# Shaping a minibinder against a TrmH family RNA methyltransferase

The surface this binder covers is built mostly from loops, with a little helix and strand, and mixes exposed hydrophobic side chains, arginines and open backbone groups. It belongs to a TrmH family RNA methyltransferase from a Bacteroidota bacterium. All structures and outcomes here are computed predictions, not measurements.

Target: MRRLLVEELGRLSVEAYRQAPKFPLRLALDHVRSRYNVGSILRSADAFRVEKVYLGGFTPAPPHPEIHRSALGAEESVDWESVADLAGCLSDLKAQGFTLIALEHTTVSRPLWAFDWPAPPWVLVVGNELTGIQDDLLALCQWAVEIPQFGTKHSLNVAVATGIALYEAVRHLQGRKIFS

Starting three-helix binder: MSEEEVEILFEILLELYELLKENEGDGKITYELTEQMHAVLDIAEENLSPEEFKEFVKRFQKAIQ

Modelled complex:
């Protein structure tokens, strides 16, 4: 075995990415504070062909050098939108038939690796690094999933948790060849 | 940082959020308002303890619900 060269990876141009089919999966960021985390999340959203990313409330938006440092240009390929009233946005998506899934430790959260994913389309909701997902948004979500942890910390970094959850969601959609 | 200064920052943050809602759809204005909100949050984070800053953010999120 050998490590592939960069030119052997066959990555899409931004133009080709915009034409490529996306998974019926959207992402909503509830007041994410760190520009580095936003950029890292956008890079994951690009990698997993997430259909759209909502930057809710005070969540910082591109362009910004700190976002670029972690996104590495994914902010130019991913379809993102700033939304002041994320609760209103999510209510509208729910009315359109999206299932809202919170990535959060809650009294009713299910382990991500054993979650019985409902019929798509989905919105995955992630929260502020300190305070989590605000209560009004949690009340809108039909499901909560958590990443089981066996270490010393209360939670994972939000960008890390998002990457794990997107991988798991796409594993279910790609195995069924479901694109939006 | 005094309690009076904390309340001033909190009131500015709320006002910026209300303006953000009022100007939704104008990408340049909303970008600038969000950057100003982060400037306020930076000041609060630099001058409050981690616990006080967490409560500041919680208080803000509750106020805009």
């Amino acid at each position: 075995m050998r490590r592939l060269l960069v030119e052997e990876l066959g990555r899409l141009s931004v133009e080709a990415y915009r034409q490529a089919p996306k998974f019926p999966l959207r992402l909503a960021l509830d007041h994410v504070r760190s520009r580095y985390n936003v950029g890292s999340i956008l890079r994951s959203a690009d990698a997993f062909r997430v259909e759209k990313v909502y930057l809710g409330g005070f969540t910082p938006a591109p362009p910004h050098p700190e976002i670029h440092r972690s996104a590495l240009g994914a902010e130019e390929s991913v379809d993102w939108e700033s939304v002041a009233d994320l609760a209103g946005c999510l209510s509208d998506l729910k009315a359109q038939g999206f299932t809202l899934i919170a990535l959060e430790h809650t009294t009713v959260s299910r382990p991500l690796w054993a979650f019985d994913w409902p019929a798509p389309p989905w919105v995955l909701v992630v929260g502020n690094e300190l305070t989590g997902i605000q209560d009004d948004l949690l009340a809108l979500c039909q499901w909560a999933v958590e990443i089981p942890q066996f270490g010393t910390k209360h939670s994972l970094n939000v960008a890390v948790a998002t990457g794990i959850a997107l991988y798991e969601a796409v594993r279910h959609l790609q195995g069924r060849k479901i694109f939006s | 940082m005094s309690e009076e200064e904390v309340e001033i920052l909190f009131e500015i943050l709320l006002e910026l959020y209300e303006l953000l809602k009022e100007n939704e759809g104008d990408g340049k204005i909303t970008y600038e308002l969000t950057e100003q909100m982060h400037a306020v949050l930076d000041i609060a984070e630099e001058n409050l303890s981690p616990e006080e800053f967490k409560e500041f953010v919680k208080r803000f999120q509750k106020a805009i619900q």

Each mutant is made from the current lead, the best design so far, and compared with it. Residues belong to the binder unless marked as the target's.

## 1. H38N

H38, in helix 2, hydrogen-bonds to target R33 and the backbone of target F58, and touches target P60. Does H38N tighten or loosen the modelled complex?

It tightens it, and this mutant becomes the current lead. N38 keeps only the backbone bond. A compact amide may fit here more easily than a ring, though the contacts alone don't explain the gain.

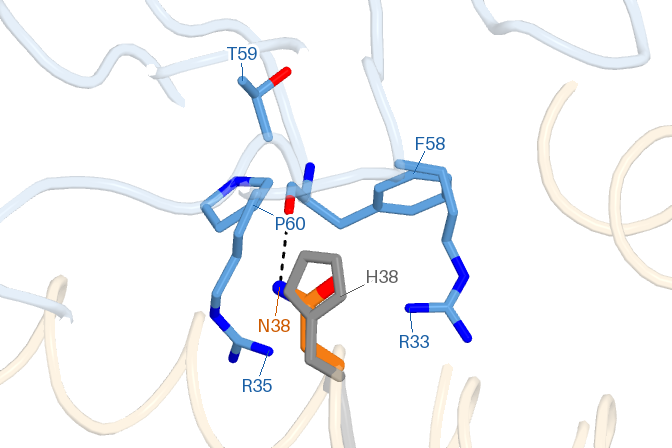
H38N near target R33, F58 and P60, with the old side chain gray, the new one orange and target residues blue. Only one of the repeated predictions is pictured each time, with dashes for its possible hydrogen bonds; the text counts only contacts that most of the models share.

## 2. V57I+K58Q+F60Y

In helix 3, V57 and K58 lean on target T131, and F60 on target F58. Suppose someone predicts that this mutant binds better than the current lead. Do you agree?

The model agrees, and all three changes carry forward. I57 and Q58 still touch target T131, while Y60 adds contact and a hydrogen bond with target H31. A closer fit may help, but no single change can take the credit.

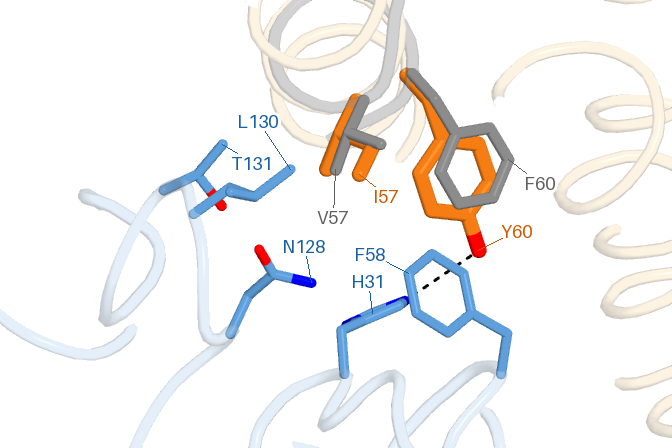
V57I and F60Y beside target H31, F58 and T131.

## 3. Y17F

Y17, in helix 1, touches target A84 and hydrogen-bonds to its backbone. Is predicted binding up, down or flat after Y17F?

Flat, so Y17 stays. Without the hydroxyl, F17 loses the bond and only grazes target A84, suggesting that this contact contributes little.

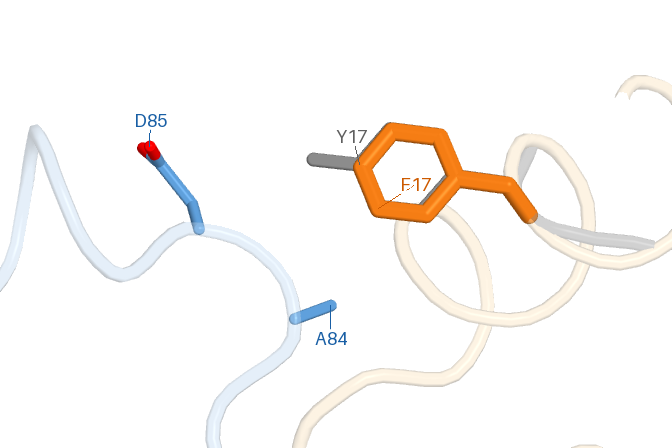
Y17F beside target A84 and D85.

## 4. E35R+N38W+L41Q

Along helix 2, E35 forms a salt bridge with target R35, N38 bonds to the backbone of target F58, and L41 lies against target R33 and F58. Do these changes do anything to predicted binding?

Yes, they weaken it greatly, and the binder can no longer be placed reliably. Charge repulsion at 35, crowding at 38 and lost hydrophobic contact at 41 are all plausible causes.

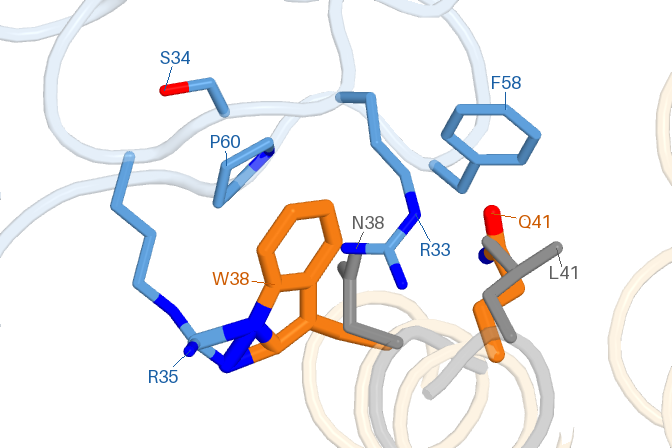
N38W and L41Q near target R33, F58 and P60.

## 5. D42Q+I64V+Q65H

D42, in helix 2, forms a salt bridge with target R33. At the binder's C-terminal end, I64 brushes target H31 and Q134, and Q65 touches target D136. Is this mutant good or bad for predicted binding?

Very bad: the model finds no dependable arrangement. Losing the charge that pairs with target R33 is a reasonable suspect, but that change is not isolated.

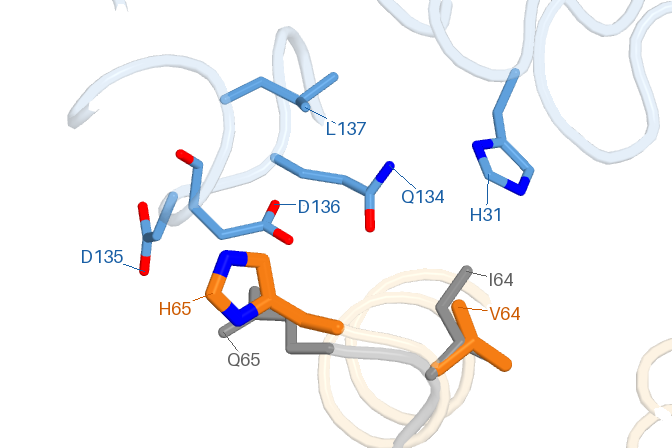
I64V and Q65H, overlaid on the earlier design's pose, near target H31, Q134 and D136.

## 6. Y60M

Y60 rests against target H31 and F58, hydrogen-bonding to the histidine. Does Y60M make the computed complex tighter or looser?

Looser. M60 reaches both residues but makes no hydrogen bond. A flexible chain probably matches these two rings less well than another ring does.

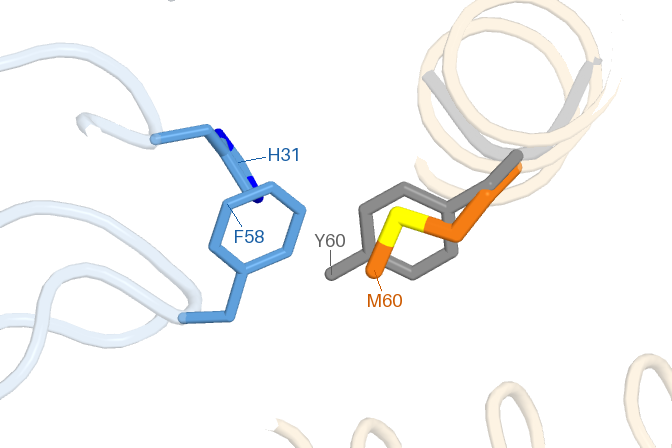
Y60M beside target H31 and F58.

## 7. L20R

L20, in helix 1, sits against target A84. Would you agree that L20R should bind better than the current lead?

The model disagrees; it predicts weaker binding. R20 still touches target A84, but E24 loses its packing there, and the hydrogen bonds from Y17 and Y60 disappear. The long, charged side chain seems to shift how the binder sits.

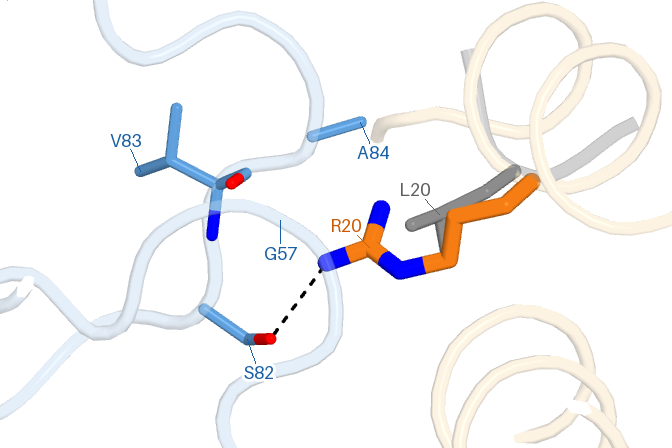
L20R near target G57, V83 and A84.

## 8. Y17P+F53K+Q65E

Y17 bonds to the backbone of target A84, F53 in helix 3 covers target L130, and Q65 meets target D136. Does predicted binding rise, fall or hold?

It falls steeply, leaving the binder's position uncertain. Proline may disrupt helix 1, lysine is a poor partner for leucine, and glutamate may repel aspartate. Their effects cannot be separated.

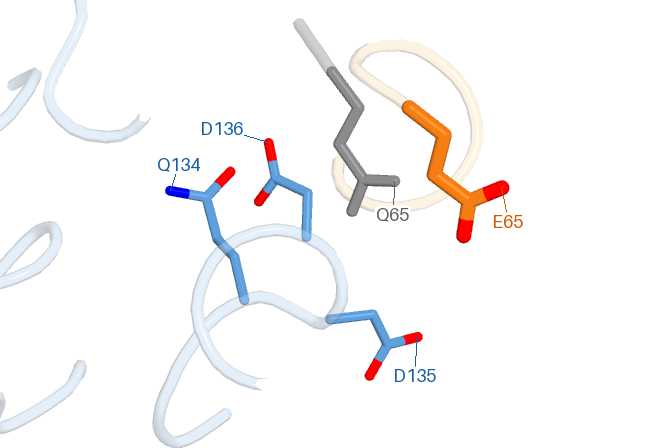
Q65E, overlaid on the earlier design's pose, near target Q134, D135 and D136.

## 9. T30M

T30, in helix 2, makes no lasting contact with the target. Does T30M affect predicted binding at all?

Yes, it strengthens it, and this mutant becomes the current lead. M30 reaches target S82, V83 and A84. L20 also gains contact with target G57, and E24 a hydrogen bond to the backbone of target D85. The longer nonpolar chain likely fills space that threonine leaves empty.

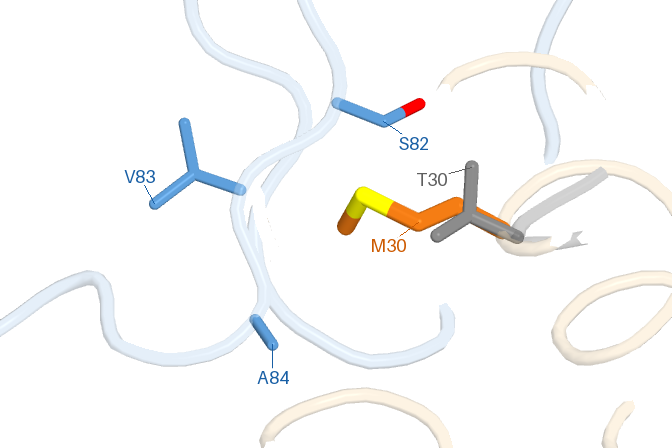
T30M beside target S82, V83 and A84.

## 10. E24Q+E35K+N38S

E24, in the loop after helix 1, touches target V83 and A84 and bonds to the backbone of target A84 and D85. E35 pairs with target R35. In the current lead, N38 bonds to target R33 as well as the backbone of target F58. Good or bad for modelled binding?

Very bad, with no trustworthy placement. As in mutant 4, a positive charge replaces the partner of target R35, so repulsion is plausible. Both mutants also replace N38, however, which could matter as much.

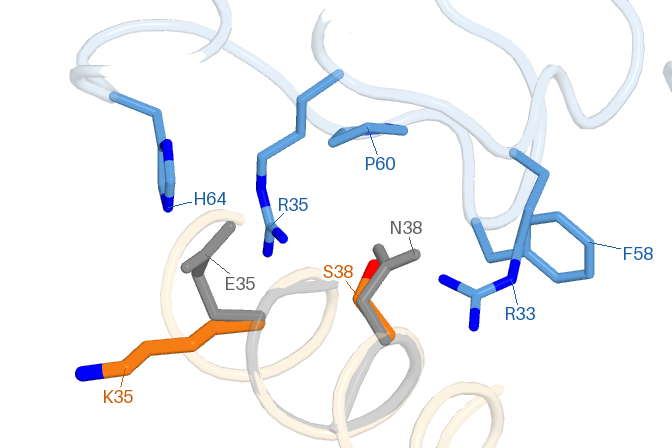
E35K and N38S, overlaid on the earlier design's pose, near target R33, R35 and F58.

## 11. Y60F

Y60 lies against target F58 and H31, hydrogen-bonding to the latter. Does Y60F tighten or loosen the modelled complex?

Neither; it is about the same, and Y60 stays. F60 touches only target F58. Read alongside Y60M, this suggests that the aromatic ring matters more than the hydrogen bond.

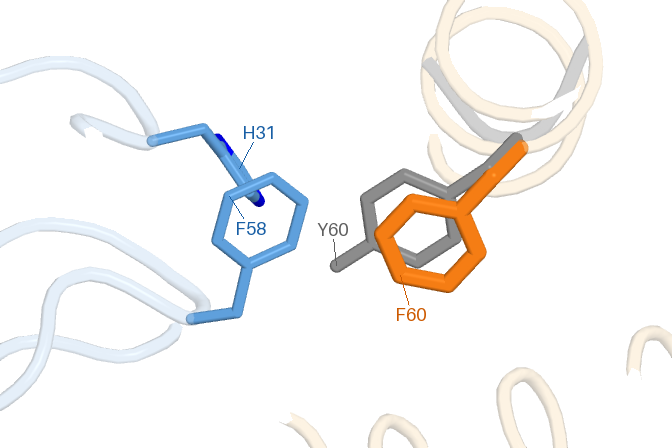
Y60F beside target H31 and F58.

## 12. E24Q

E24 nestles against target V83 and A84, bonding to the backbone of target A84 and D85. Take the claim that E24Q alone improves predicted binding. Do you agree?

The model puts it about equal, so E24 stays. Q24 bonds to the backbone of target S82 and A84. Y17 gains packing against target A84 while M30 loses it, and N38 loses its bond to target R33. The charge appears dispensable, which points to the other changes in mutant 10.

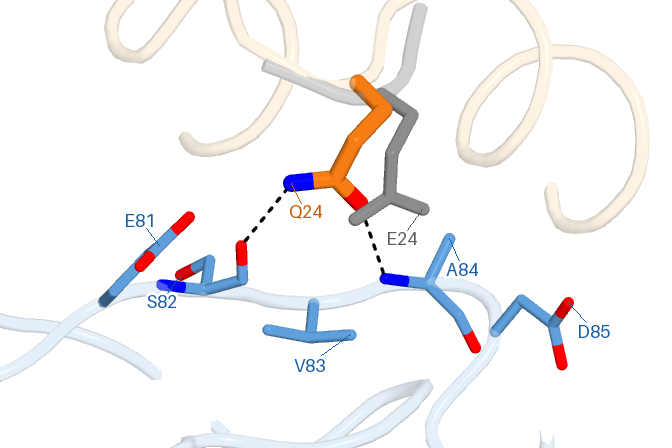
E24Q beside target S82, V83, A84 and D85.

## 13. Y60E

The ring of Y60 contacts target H31 and F58. Up, down or flat: where does Y60E send predicted binding?

Far down. E60 hardly reaches either residue. A shorter, charged side chain probably leaves the hydrophobic face of target F58 poorly covered.

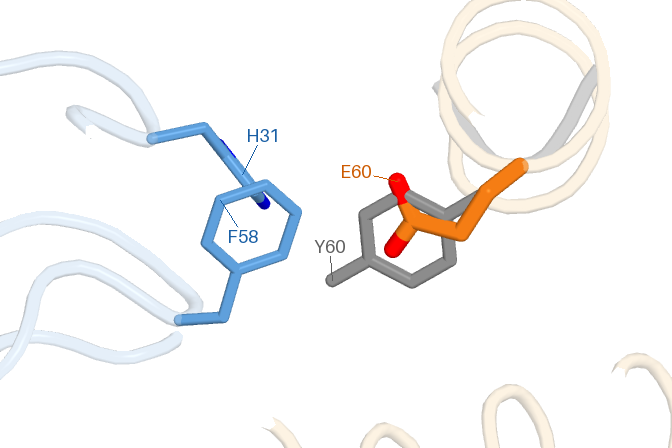
Y60E beside target H31 and F58.

## 14. I57H

I57, in helix 3, presses against target T131. Does I57H do anything to computed binding?

Yes, it weakens it. H57 keeps that contact, adds target F58 and N128, and hydrogen-bonds to the asparagine. Yet Q58 loses touch with target T131, and N38 loses its bond to target R33. The polar ring may gain its contacts by displacing better ones.

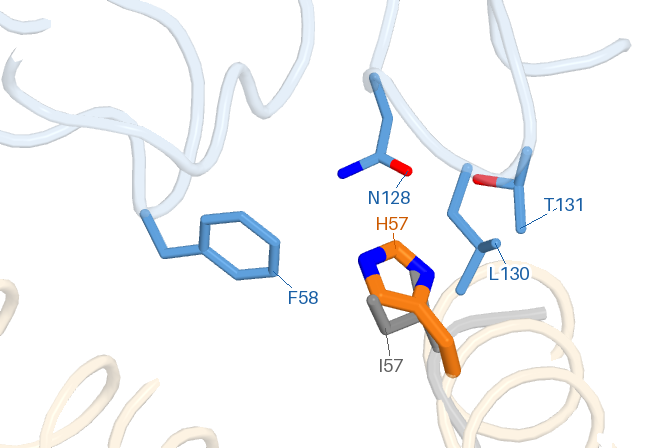
I57H among target F58, N128 and T131.

## 15. E35D

E35 makes a salt bridge with target R35. Is the shorter E35D good or bad for predicted binding?

Neither, and E35 stays. D35 keeps the salt bridge, probably because the flexible arginine can reach either acid.

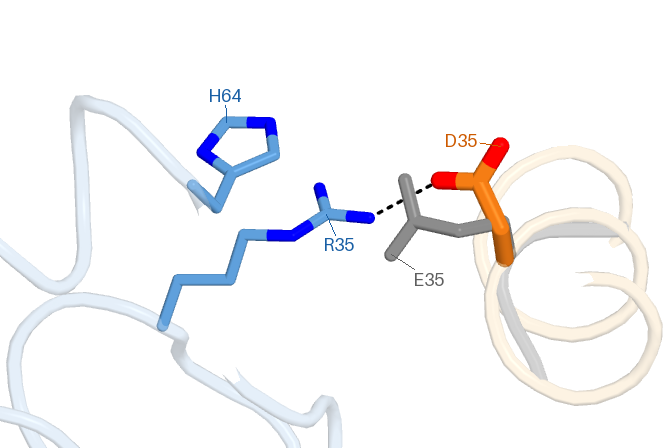
E35D near target R35 and H64.

## 16. L41F

L41 lies against target R33 and F58, with a backbone hydrogen bond to the arginine. Does L41F tighten or loosen the modelled complex?

It loosens it. F41 keeps the backbone bond and the contact with target F58, but no longer lies against target R33. That arginine now touches F53 and loses its bond to N38, so the larger ring may nudge it out of place.

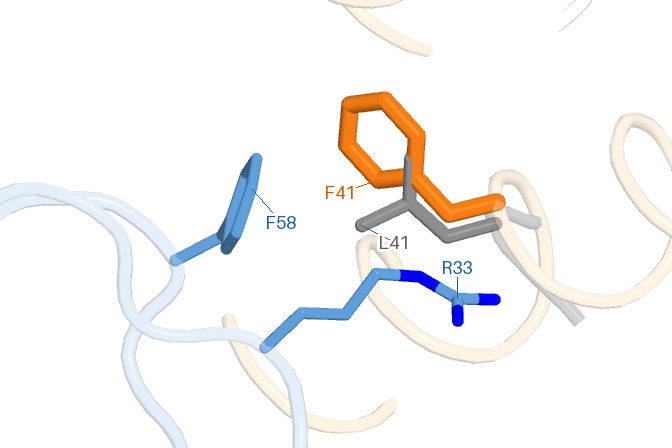
L41F beside target R33 and F58.

## 17. E24Y

E24 fits against target V83 and A84 and bonds to the neighbouring target backbone. Would you agree that E24Y should be the better binder?

The model disagrees strongly: predicted binding is far worse, and the pose becomes unreliable. Since glutamine is tolerated, tyrosine's bulk is a likelier cause than the lost charge.

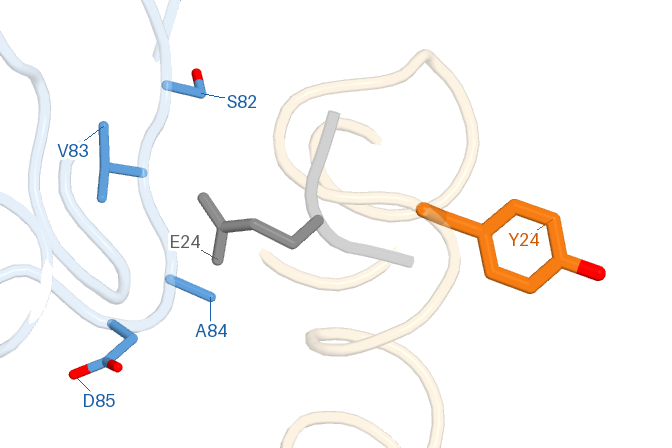
E24Y, overlaid on the earlier design's pose, near target V83, A84 and D85.

## 18. F53Y+I57Y+Q65H

F53 covers target L130, I57 touches target T131, and Q65 meets target D136. Is predicted binding up, down or flat?

Sharply down. All three contacts survive, and Y53 adds a hydrogen bond to target R33. Y57 touches target F58 and bonds to target N128 and the backbone of target H31. Q61, however, loses its bond to target T131. The contacts don't explain so large a drop, although a ring at 57 may be costly, as with I57H.

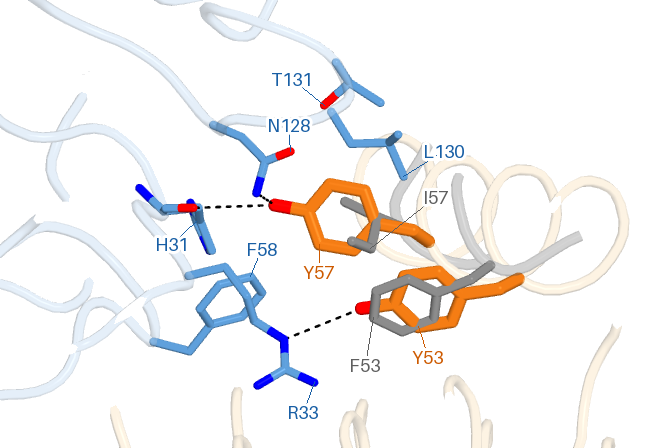
F53Y and I57Y near target H31, R33, N128, L130 and T131.

## The best design

Mutant 9 is best overall, carrying T30M+H38N+V57I+K58Q+F60Y. It is predicted to bind far better than the starting design, with a confidently modelled interface.

Final sequence: MSEEEVEILFEILLELYELLKENEGDGKIMYELTEQMNAVLDIAEENLSPEEFKEFIQRYQKAIQ

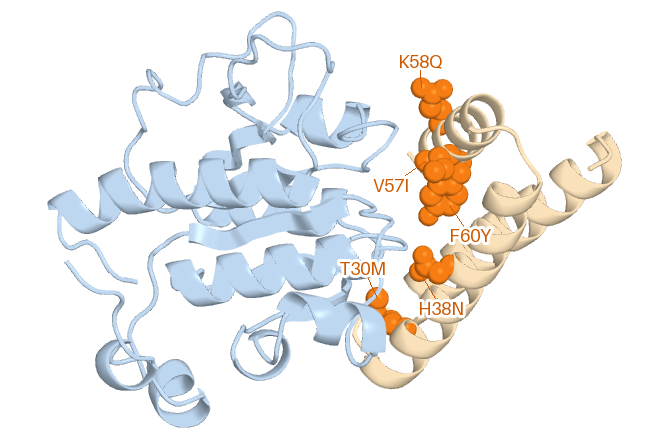
The whole final complex, with the target pale blue, the binder pale orange and side chains that differ from the start as orange spheres.

## What this target wants

Around target F58, the predictions favor nonpolar cover from M37, L41 and an aromatic residue at 60, either tyrosine or phenylalanine. Asparagine does better than histidine at 38, where it bonds to the target's backbone.

Opposite the arginines, the favored designs keep acids: glutamate or aspartate at 35 for target R35, and D42 and E45 for target R33. Evidence for needing these charges is indirect, since none is removed alone.

Along target S82 to D85, the predictions favor methionine at 30, leucine at 20 and a slender hydrogen-bonding glutamate or glutamine at 24. F53 and I57 supply nonpolar contact with target L130 and T131. Y31, never varied, lies against target A61 to P63.

The predictions argue against arginine at 20, methionine or especially glutamate at 60, and rings at 24, 41 or 57. Positive charge at 35 is also suspect. An extra hydrogen bond is no guarantee of a predicted gain, particularly when it disturbs contacts already in place.